# A nanobody against a DUF1700 domain-containing protein from *Streptococcus equi*

Target, DUF1700 domain-containing protein, numbered from the first residue shown: MTKQDFLDKLKQQINHLPQKDYQEIIDHFTEYFDEAGPDHEQAILKELGNPEDIAKELLKALDLPEKNRRR

Starting nanobody, numbered straight through from its first residue: QVKLQQSGGGLVQPGGSLRLSCAASESIYGMNVLGWYRQAPGNQRELVATILGDYIIYYADSVKGRFTISRDNAKNTVYLQMNNLEPGDTAVYYCNLRRLRSGEEASDYWGQGTQVTVSS

Modelled complex:
């Protein structure tokens, strides 16, 4: 999985949020990767793991609404 | 193993202010959600505020507009500024660090607790 693949999947999991929350979350993850640099991308991706699980944990921790997944 | 050392707290009159601090033994930036919880006697622990990075912040409705969560990455410290305190804010306050990672192995770390008492 690439950095861009991770971010694209994360966006899909949080695109229901208000634009401000959505953009701030994406900017935070992007900056985290950018500050670490390309040599550390795979280590970060391995530590974070599945972007869908990260989105669930993030939304829960920040008391943000989860995406409707079971209708 | 992350250690969280809390400071601040104490006794204040209604309308007063306090600043709580929580110093972490590791970096608090990145994929760590920092938070403040509180527990009054006879009640469940409740979420007060959380922060991820610099700008992703949540507040419980009961404290919105009165409390401010912030961080100092150079000191690995998260703060809770509490203004216009009310007797209902009396509780033990706990800081929390949740490291974001995939799966059931996400890690929560808790500070030792700091008493805040709002009374005349």
């Amino acid at each position: 999985m690439t950095k861009q693949d991770f971010l694209d999947k994360l966006k899909q999991q949080i695109n229901h949020l208000p634009q401000k929350d959505y953009q701030e979350i994406i900017d935070h993850f992007t900056e985290y990767f950018d500050e670490a640099g390309p040599d550390h991308e795979q280590a970060i991706l391995k530590e974070l793991g599945n972007p869908e699980d990260i989105a669930k944990e993030l939304l829960k921790a920040l008391d943000l609404p989860e995406k409707n997944r079971r209708r | 193993q992350v250690k969280l050392q809390q400071s601040g707290g104490g006794l204040v009159q209604p309308g007063g202010s306090l600043r709580l601090s929580c110093a972490a033994s590791e970096s608090i930036y990145g994929m760590n959600v920092l938070g403040w919880y509180r527990q009054a006697p006879g009640n469940q622990r409740e979420l007060v505020a959380t922060i991820l990075g610099d700008y992703i912040i949540y507040y419980a409705d009961s404290v919105k507009g009165r409390f401010t969560i912030s961080r100092d990455n150079a000191k690995n410290t998260v703060y809770l500024q509490m203004n216009n305190l009310e007797p209902g804010d009396t509780a033990v306050y706990y800081c929390n660090l949740r490291r974001l990672r995939s799966g059931e192995e996400a890690s929560d770390y808790w500070g030792q607790g700091t008493q805040v008492t709002v009374s005349s």

Every structure and every effect on binding described here is computed by a structure prediction model, so each is a reasonable guess and not a measurement.

## 1. Gly30 to Arg and Tyr55 to Arg

This mutant carries two substitutions, Gly30 to Arg in CDR1 and Tyr55 to Arg in CDR2. It is a better predicted binder than the starting nanobody and becomes the baseline. Gly30 offers the target only a backbone hydrogen bond to His28. Arg30 keeps that bond, lies against His28 and Tyr32, and forms salt bridges with Glu31 and Glu35. Tyr55 has just a slight contact with Glu24, whereas Arg55 forms a salt bridge with Glu31. Positive side chains probably suit this acidic stretch of the target, though the pair doesn't show which arginine matters more.

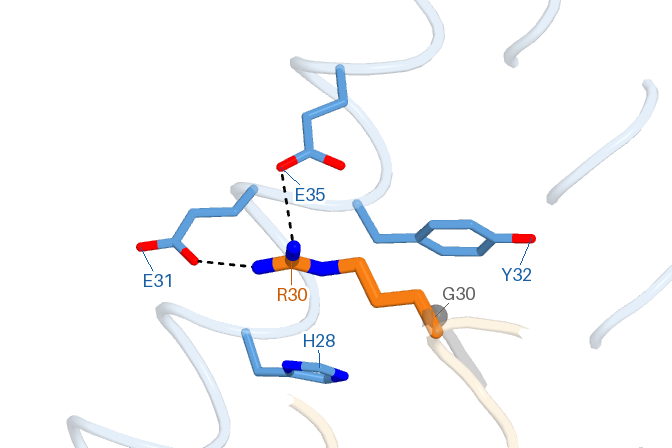
Gly30 to Arg, with the old side chain in gray, the new one in orange, and target residues His28, Glu31, Tyr32 and Glu35 in blue. In every panel, a dashed line is a polar contact in that particular model; the text counts only contacts that most of the models share.

## 2. Val33 to Ile

The substitution is Val33 to Ile, in CDR1. The mutant scores level with the baseline, which stays in place. Val33 sits against the target's Ala61, and the larger Ile33 reaches Leu58 as well. Meanwhile the binder's Arg30 loses its packing against Glu35. The extra nonpolar contact brings no predicted gain, perhaps because the smaller valine already fills this spot well enough.

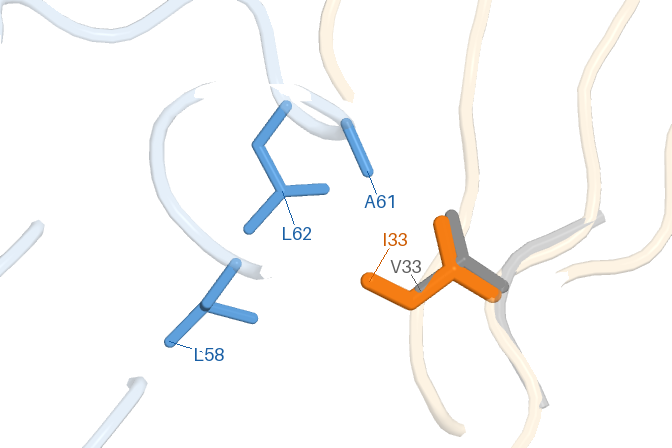
Val33 to Ile, shown with target residues Leu58, Ala61 and Leu62.

## 3. Ile56 to Thr

Here Ile56, in CDR2, changes to Thr. The substitution is predicted to destabilize the complex, and the baseline is kept. Ile56 lies against Glu24, Ile25 and His28 of the target; Thr56 holds on to Glu24 alone. Nearby, Arg30 loses its backbone hydrogen bond and its packing to His28, along with its salt bridge to Glu31, while Leu52 gains Leu58. A smaller, more polar side chain is likely a weak partner for Ile25.

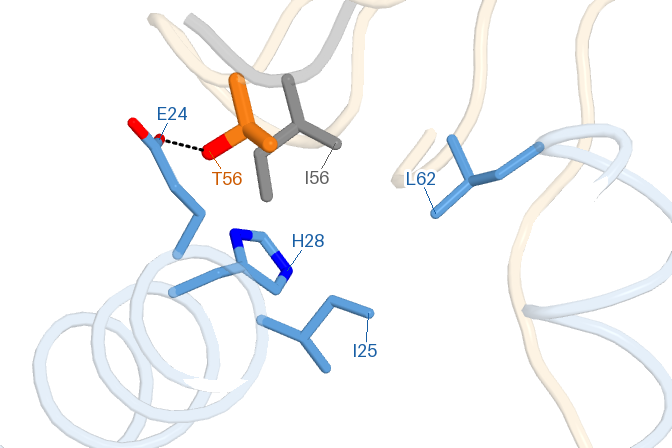
Ile56 to Thr, shown with target residues Glu24, Ile25, His28 and Leu62.

## 4. Ile56 to Met

The same position is now changed from Ile to Met. By the score this mutant is inferior to the baseline, so Ile56 remains. Yet Met56 touches the same three target residues as isoleucine does: Glu24, Ile25 and His28. The contacts therefore don't explain the drop. What they do show is that a nonpolar side chain reaching the right neighbors isn't sufficient here.

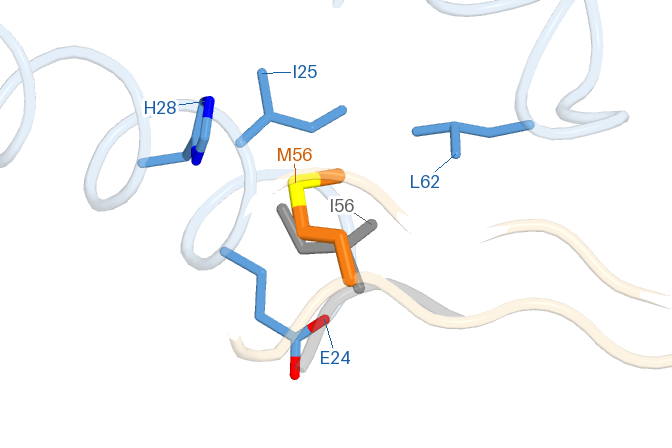
Ile56 to Met, shown with target residues Glu24, Ile25, His28 and Leu62.

## 5. Tyr58 to Phe and Leu100 to His

Two substitutions come together: Tyr58 to Phe in CDR2 and Leu100 to His in CDR3. The mutant scores far below the baseline and is set aside. In the baseline, Tyr58 rests on the target's Leu62, and Leu100 on Glu57 and Leu58. The model can't place either replacement with confidence, so there are no new contacts to interpret. Histidine is more polar than leucine and may suit Leu58 less well, but the two changes can't be separated.

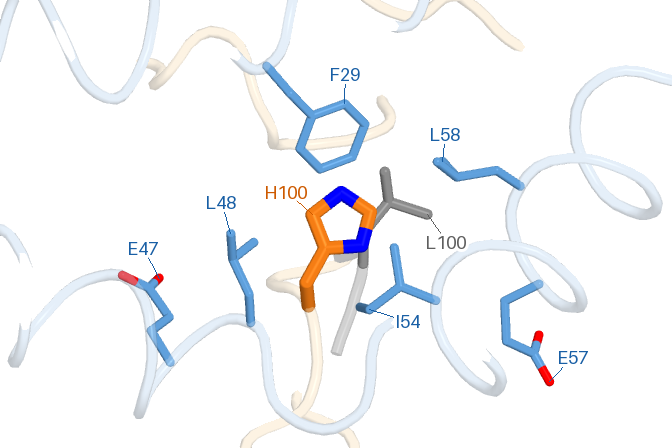
Leu100 to His, shown with target residues Phe29, Glu47, Leu48, Ile54, Glu57 and Leu58.

## 6. Thr50 to Val

Thr50, in CDR2, is replaced by Val. This substitution is predicted to boost binding by a large margin, and the mutant becomes the new baseline. Thr50 makes only marginal contact with the target's Ala61 and Leu62, while Val50 settles firmly against Leu62. The two side chains are similar in size, so the likely benefit is in polarity: valine puts a purely nonpolar surface against a nonpolar neighbor.

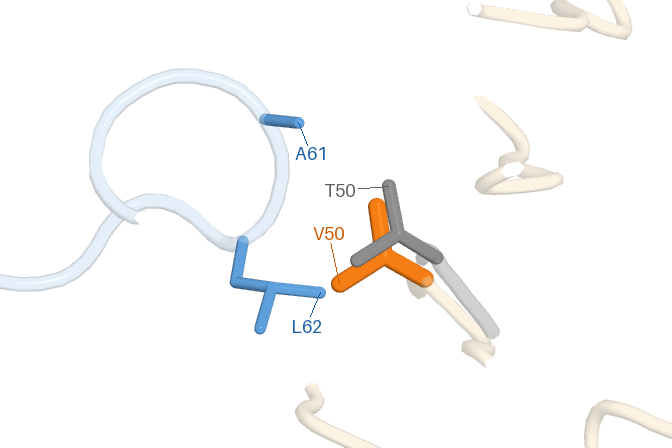
Thr50 to Val, shown with target residues Ala61 and Leu62.

## 7. Val50 to Gln and Arg101 to Lys

This mutant combines Val50 to Gln in CDR2 with Arg101 to Lys in CDR3. It is a much poorer predicted binder, and the baseline stands. Gln50 gives up Leu62 and lies against Ala61 instead, although the binder's Leu52 now reaches Leu62. Lys101 keeps the slight contacts that Arg101 has with Glu47, Leu48 and Ile54 but loses the one with Glu57. A polar glutamine is probably a poor match for this greasy patch, though the lysine may share the blame.

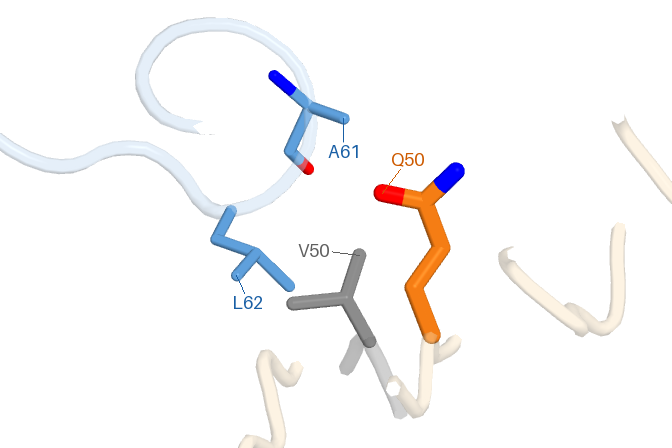
Val50 to Gln, shown with target residues Ala61 and Leu62.

## 8. Gly53 to Arg

Gly53, in CDR2, becomes Arg. The substitution is predicted to destabilize the complex severely, so glycine is retained. Gly53 only grazes the target's His28, whereas Arg53 lies against it and forms salt bridges with Glu31 and Glu35. The cost appears elsewhere: the whole pose shifts, and Arg30 loses its contacts with His28 and its salt bridge to Glu31. The new arginine probably competes for acidic residues that are already engaged.

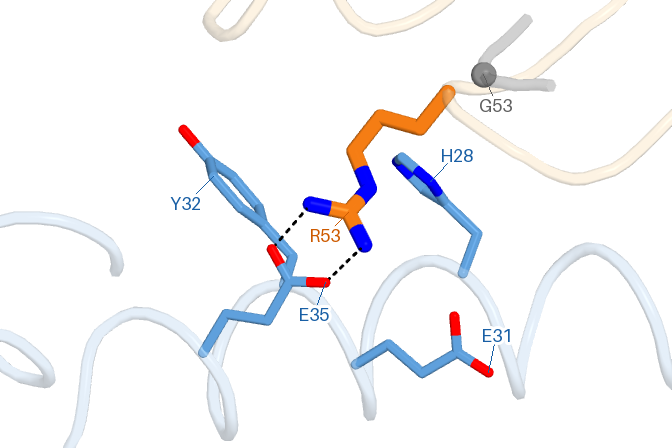
Gly53 to Arg, shown with target residues His28, Glu31, Tyr32 and Glu35.

## 9. Arg98 to Gly

In CDR3, Arg98 is changed to Gly. The mutant scores below the baseline and isn't carried forward. Arg98 lies against the target's Ala61, but it also sits near Lys60, which has the same charge. Gly98 removes that clash of charges and keeps no steady contact with the target. The lost packing presumably costs more than the relieved repulsion returns.

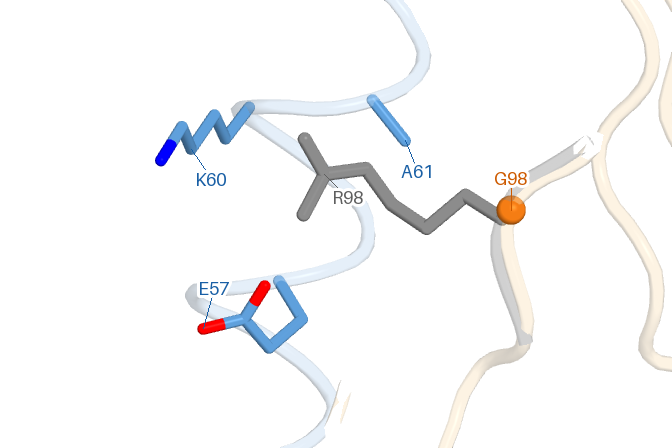
Arg98 to Gly, shown with target residues Glu57, Lys60 and Ala61.

## 10. Leu52 to Val and Tyr58 to His

Both substitutions, Leu52 to Val and Tyr58 to His, fall in CDR2. Together they are predicted to diminish binding strongly, and the baseline is unchanged. Val52 keeps leucine's contact with His28 and adds Leu58. Tyr58 now hydrogen-bonds to the target's Asp21 and packs against Asp21, Leu62 and Leu64; His58 instead bonds to the backbone of Leu62 and touches Leu62 and Asp63. Ile56 gains Leu62, but Leu47 loses Asp63 and Arg98 loses Ala61. Losing tyrosine's links to Asp21 and Leu64 may hurt, though Val52 could contribute.

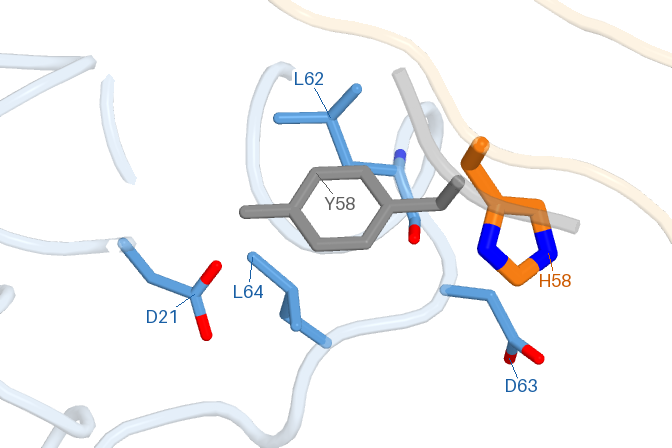
Tyr58 to His, shown with target residues Asp21, Leu62, Asp63 and Leu64.

## 11. Tyr58 to Glu

Tyr58 is now changed on its own, to Glu. This is a poorer predicted binder than the baseline, which keeps its tyrosine. Glu58 still touches Leu64 but loses Leu62 and the hydrogen bond to Asp21. Ile56 picks up Leu62, without rescuing the score. The likely problem is charge, since glutamate places a negative group close to the target's negative Asp21.

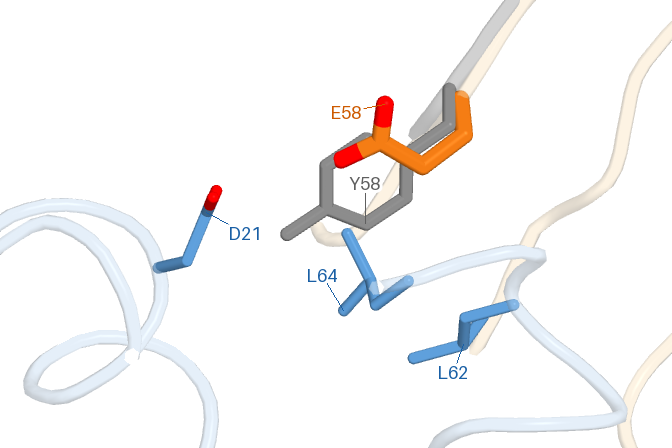
Tyr58 to Glu, shown with target residues Asp21, Leu62 and Leu64.

## 12. Ile56 to His

Position 56 returns, this time with Ile replaced by His. The mutant falls far below the baseline by the score, and isoleucine stays. His56 touches Asp21 and Glu24 but abandons Ile25 and His28. Around it, Arg30 loses its packing on His28 and Tyr58 loses Leu62, while Leu52 gains Leu58. As with threonine, a more polar side chain seems ill suited to the contact with Ile25.

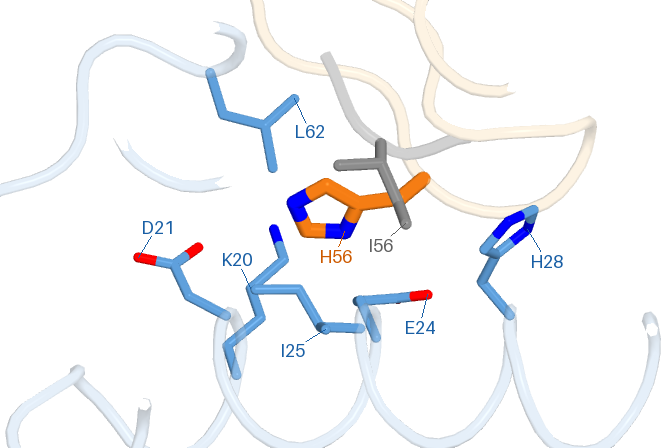
Ile56 to His, shown with target residues Lys20, Asp21, Glu24, Ile25, His28 and Leu62.

## 13. Tyr29 to Ser and Arg30 to Pro

Two neighbors in CDR1 change together, Tyr29 to Ser and Arg30 to Pro. The pair is predicted to stabilize the complex, and this mutant becomes the baseline. Tyr29 has no steady contact with the target, and Ser29 only brushes Tyr32. Pro30 keeps the backbone hydrogen bond to His28 and the packing on Tyr32 but gives up the salt bridges to Glu31 and Glu35. Met31 also loses His28. On contacts alone this looks like a loss, so the gain remains unexplained.

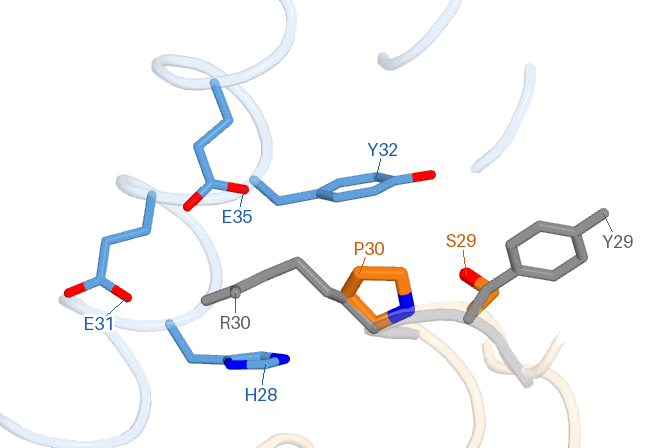
Arg30 to Pro and Tyr29 to Ser, shown with target residues His28, Glu31, Tyr32 and Glu35.

## 14. Pro30 to Ile and Val50 to Ala

This mutant joins Pro30 to Ile in CDR1 with Val50 to Ala in CDR2. It is predicted to bind far less well, leaving the baseline as it was. Ile30 retains the backbone hydrogen bond and the Tyr32 contact, and adds packing on His28. Ala50 has only faint contact with Ala61 and Leu62. Met31 trades Leu48 for His28, Val33 loses Leu62, and Tyr58 swaps its hydrogen bond from Asp21 to Asp63. Alanine is probably too small to fill valine's place, but the effect of Ile30 isn't isolated.

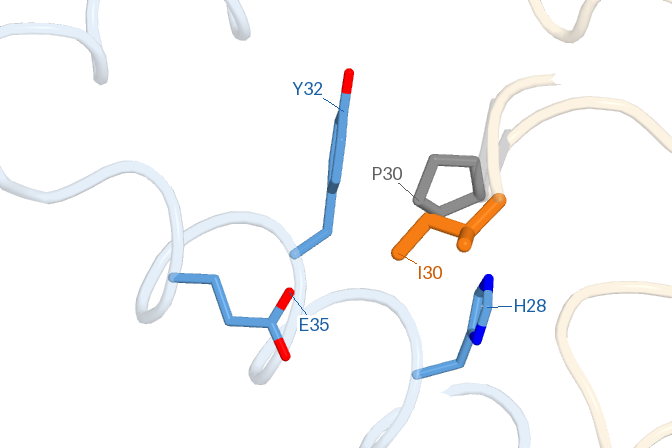
Pro30 to Ile, shown with target residues His28, Tyr32 and Glu35.

## 15. Ile56 to Leu and Tyr58 to Ile

Within CDR2, Ile56 becomes Leu and Tyr58 becomes Ile. The double mutant is much inferior by the score and goes no further. Leu56 keeps Glu24 and Ile25 but exchanges His28 for Leu62. Ile58 has only weak contact with Asp21, Leu62 and Leu64, and Val33 loses Leu62. Isoleucine can't form tyrosine's side-chain hydrogen bond to Asp21, which may account for part of the drop.

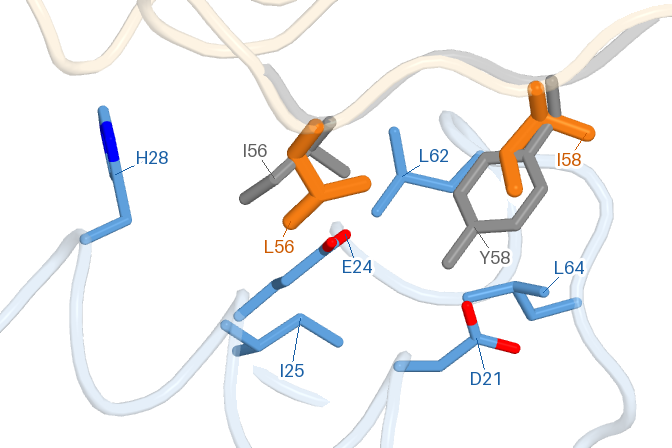
Ile56 to Leu and Tyr58 to Ile, shown with target residues Asp21, Glu24, Ile25, His28, Leu62 and Leu64.

## 16. Tyr58 to Leu and Arg98 to Leu

Leucine is introduced twice, at Tyr58 in CDR2 and at Arg98 in CDR3. A large predicted loss of binding follows, and the baseline holds. Leu58 touches Leu62 and Asp63 but misses Asp21 and Leu64. Leu98 escapes the like charge of Lys60, yet barely meets Ala61. Ile56 gains Leu62 and Gly103 gains a backbone hydrogen bond to Asp53, while Val33 loses Leu62 and Leu47 loses Asp63. Again a nonpolar residue at 58 can't replace tyrosine's polar contact, though either leucine could be responsible.

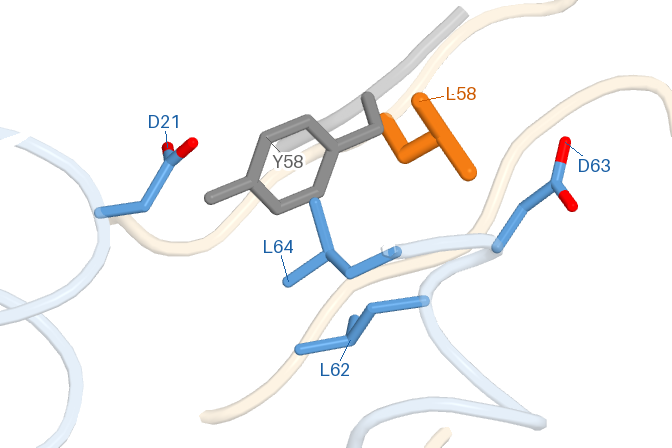
Tyr58 to Leu, shown with target residues Asp21, Leu62, Asp63 and Leu64.

## 17. Leu52 to Phe and Tyr58 to Asp

The last mutant pairs Leu52 to Phe with Tyr58 to Asp, both in CDR2. It scores below the baseline and isn't adopted. Phe52 widens its contacts from His28 to include Phe29 and Leu58. Asp58, by contrast, has only a faint touch on Leu62, and Val33 loses that residue while Ile56 gains it. A short, negative side chain is a likely poor substitute for tyrosine near Asp21, and the larger aromatic surface at 52 doesn't make up the difference.

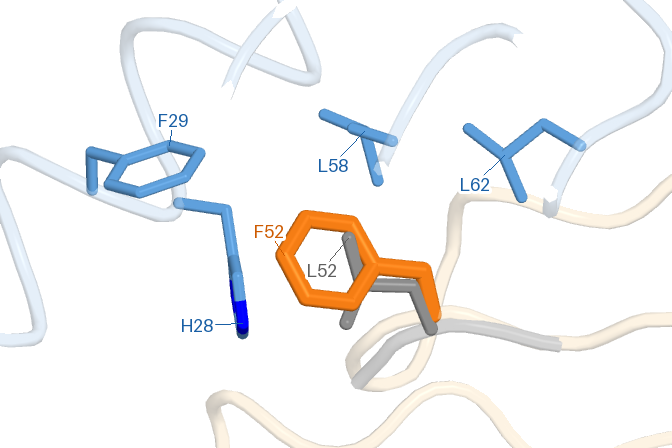
Leu52 to Phe, shown with target residues His28, Phe29, Leu58 and Leu62.

## The final design

The best design overall is the mutant from section 13, carrying Ser29, Pro30, Val50 and Arg55. It is a far better predicted binder than the starting nanobody.

Final nanobody: QVKLQQSGGGLVQPGGSLRLSCAASESISPMNVLGWYRQAPGNQRELVAVILGDRIIYYADSVKGRFTISRDNAKNTVYLQMNNLEPGDTAVYYCNLRRLRSGEEASDYWGQGTQVTVSS

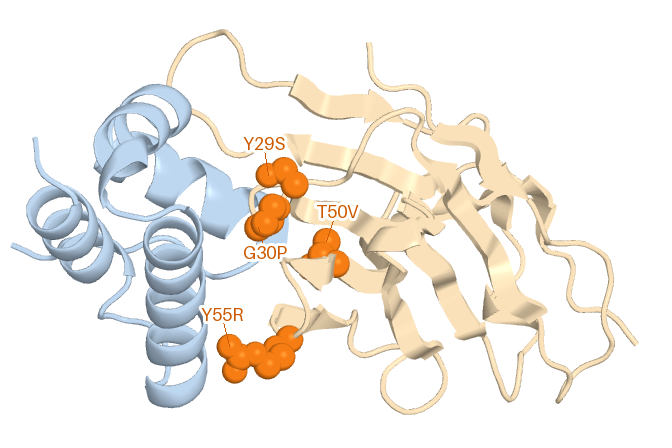
The whole final complex, with the target in pale blue, the binder in pale orange, and the side chains that differ from the start as orange spheres.

## What this target wants from a binder

The predictions favor a nonpolar core with a few well-placed polar contacts around it. At position 50, valine against the target's Leu62 is clearly preferred to threonine; glutamine and alanine also do badly, but only alongside other changes. Position 56 favors isoleucine against Glu24, Ile25 and His28. Threonine, methionine and histidine each score lower on their own, so both polarity and exact shape may matter.

Position 58 favors tyrosine, which combines a hydrogen bond to Asp21 with packing on Leu62 and Leu64. Glutamate alone is worse, and every other replacement fails in company. At position 98, arginine beats glycine despite the nearby Lys60. Leu52 and Leu100 supply nonpolar contacts, but their replacements are never tested alone. Val33 tolerates isoleucine without gain.

Toward the acidic residues Glu24 and Glu31, Arg55 forms salt bridges in the final model. More positive charge isn't automatically better: Arg53 disturbs the pose, and Arg30 gives way to proline in a favorable pair with Ser29. Ser102, never varied, hydrogen-bonds to Leu48, Asn50 and Asp53 and is sensibly left alone.

What to avoid, then, is negative charge beside Asp21, polar side chains facing Ile25 or Leu62, and new contacts that cost the existing pose.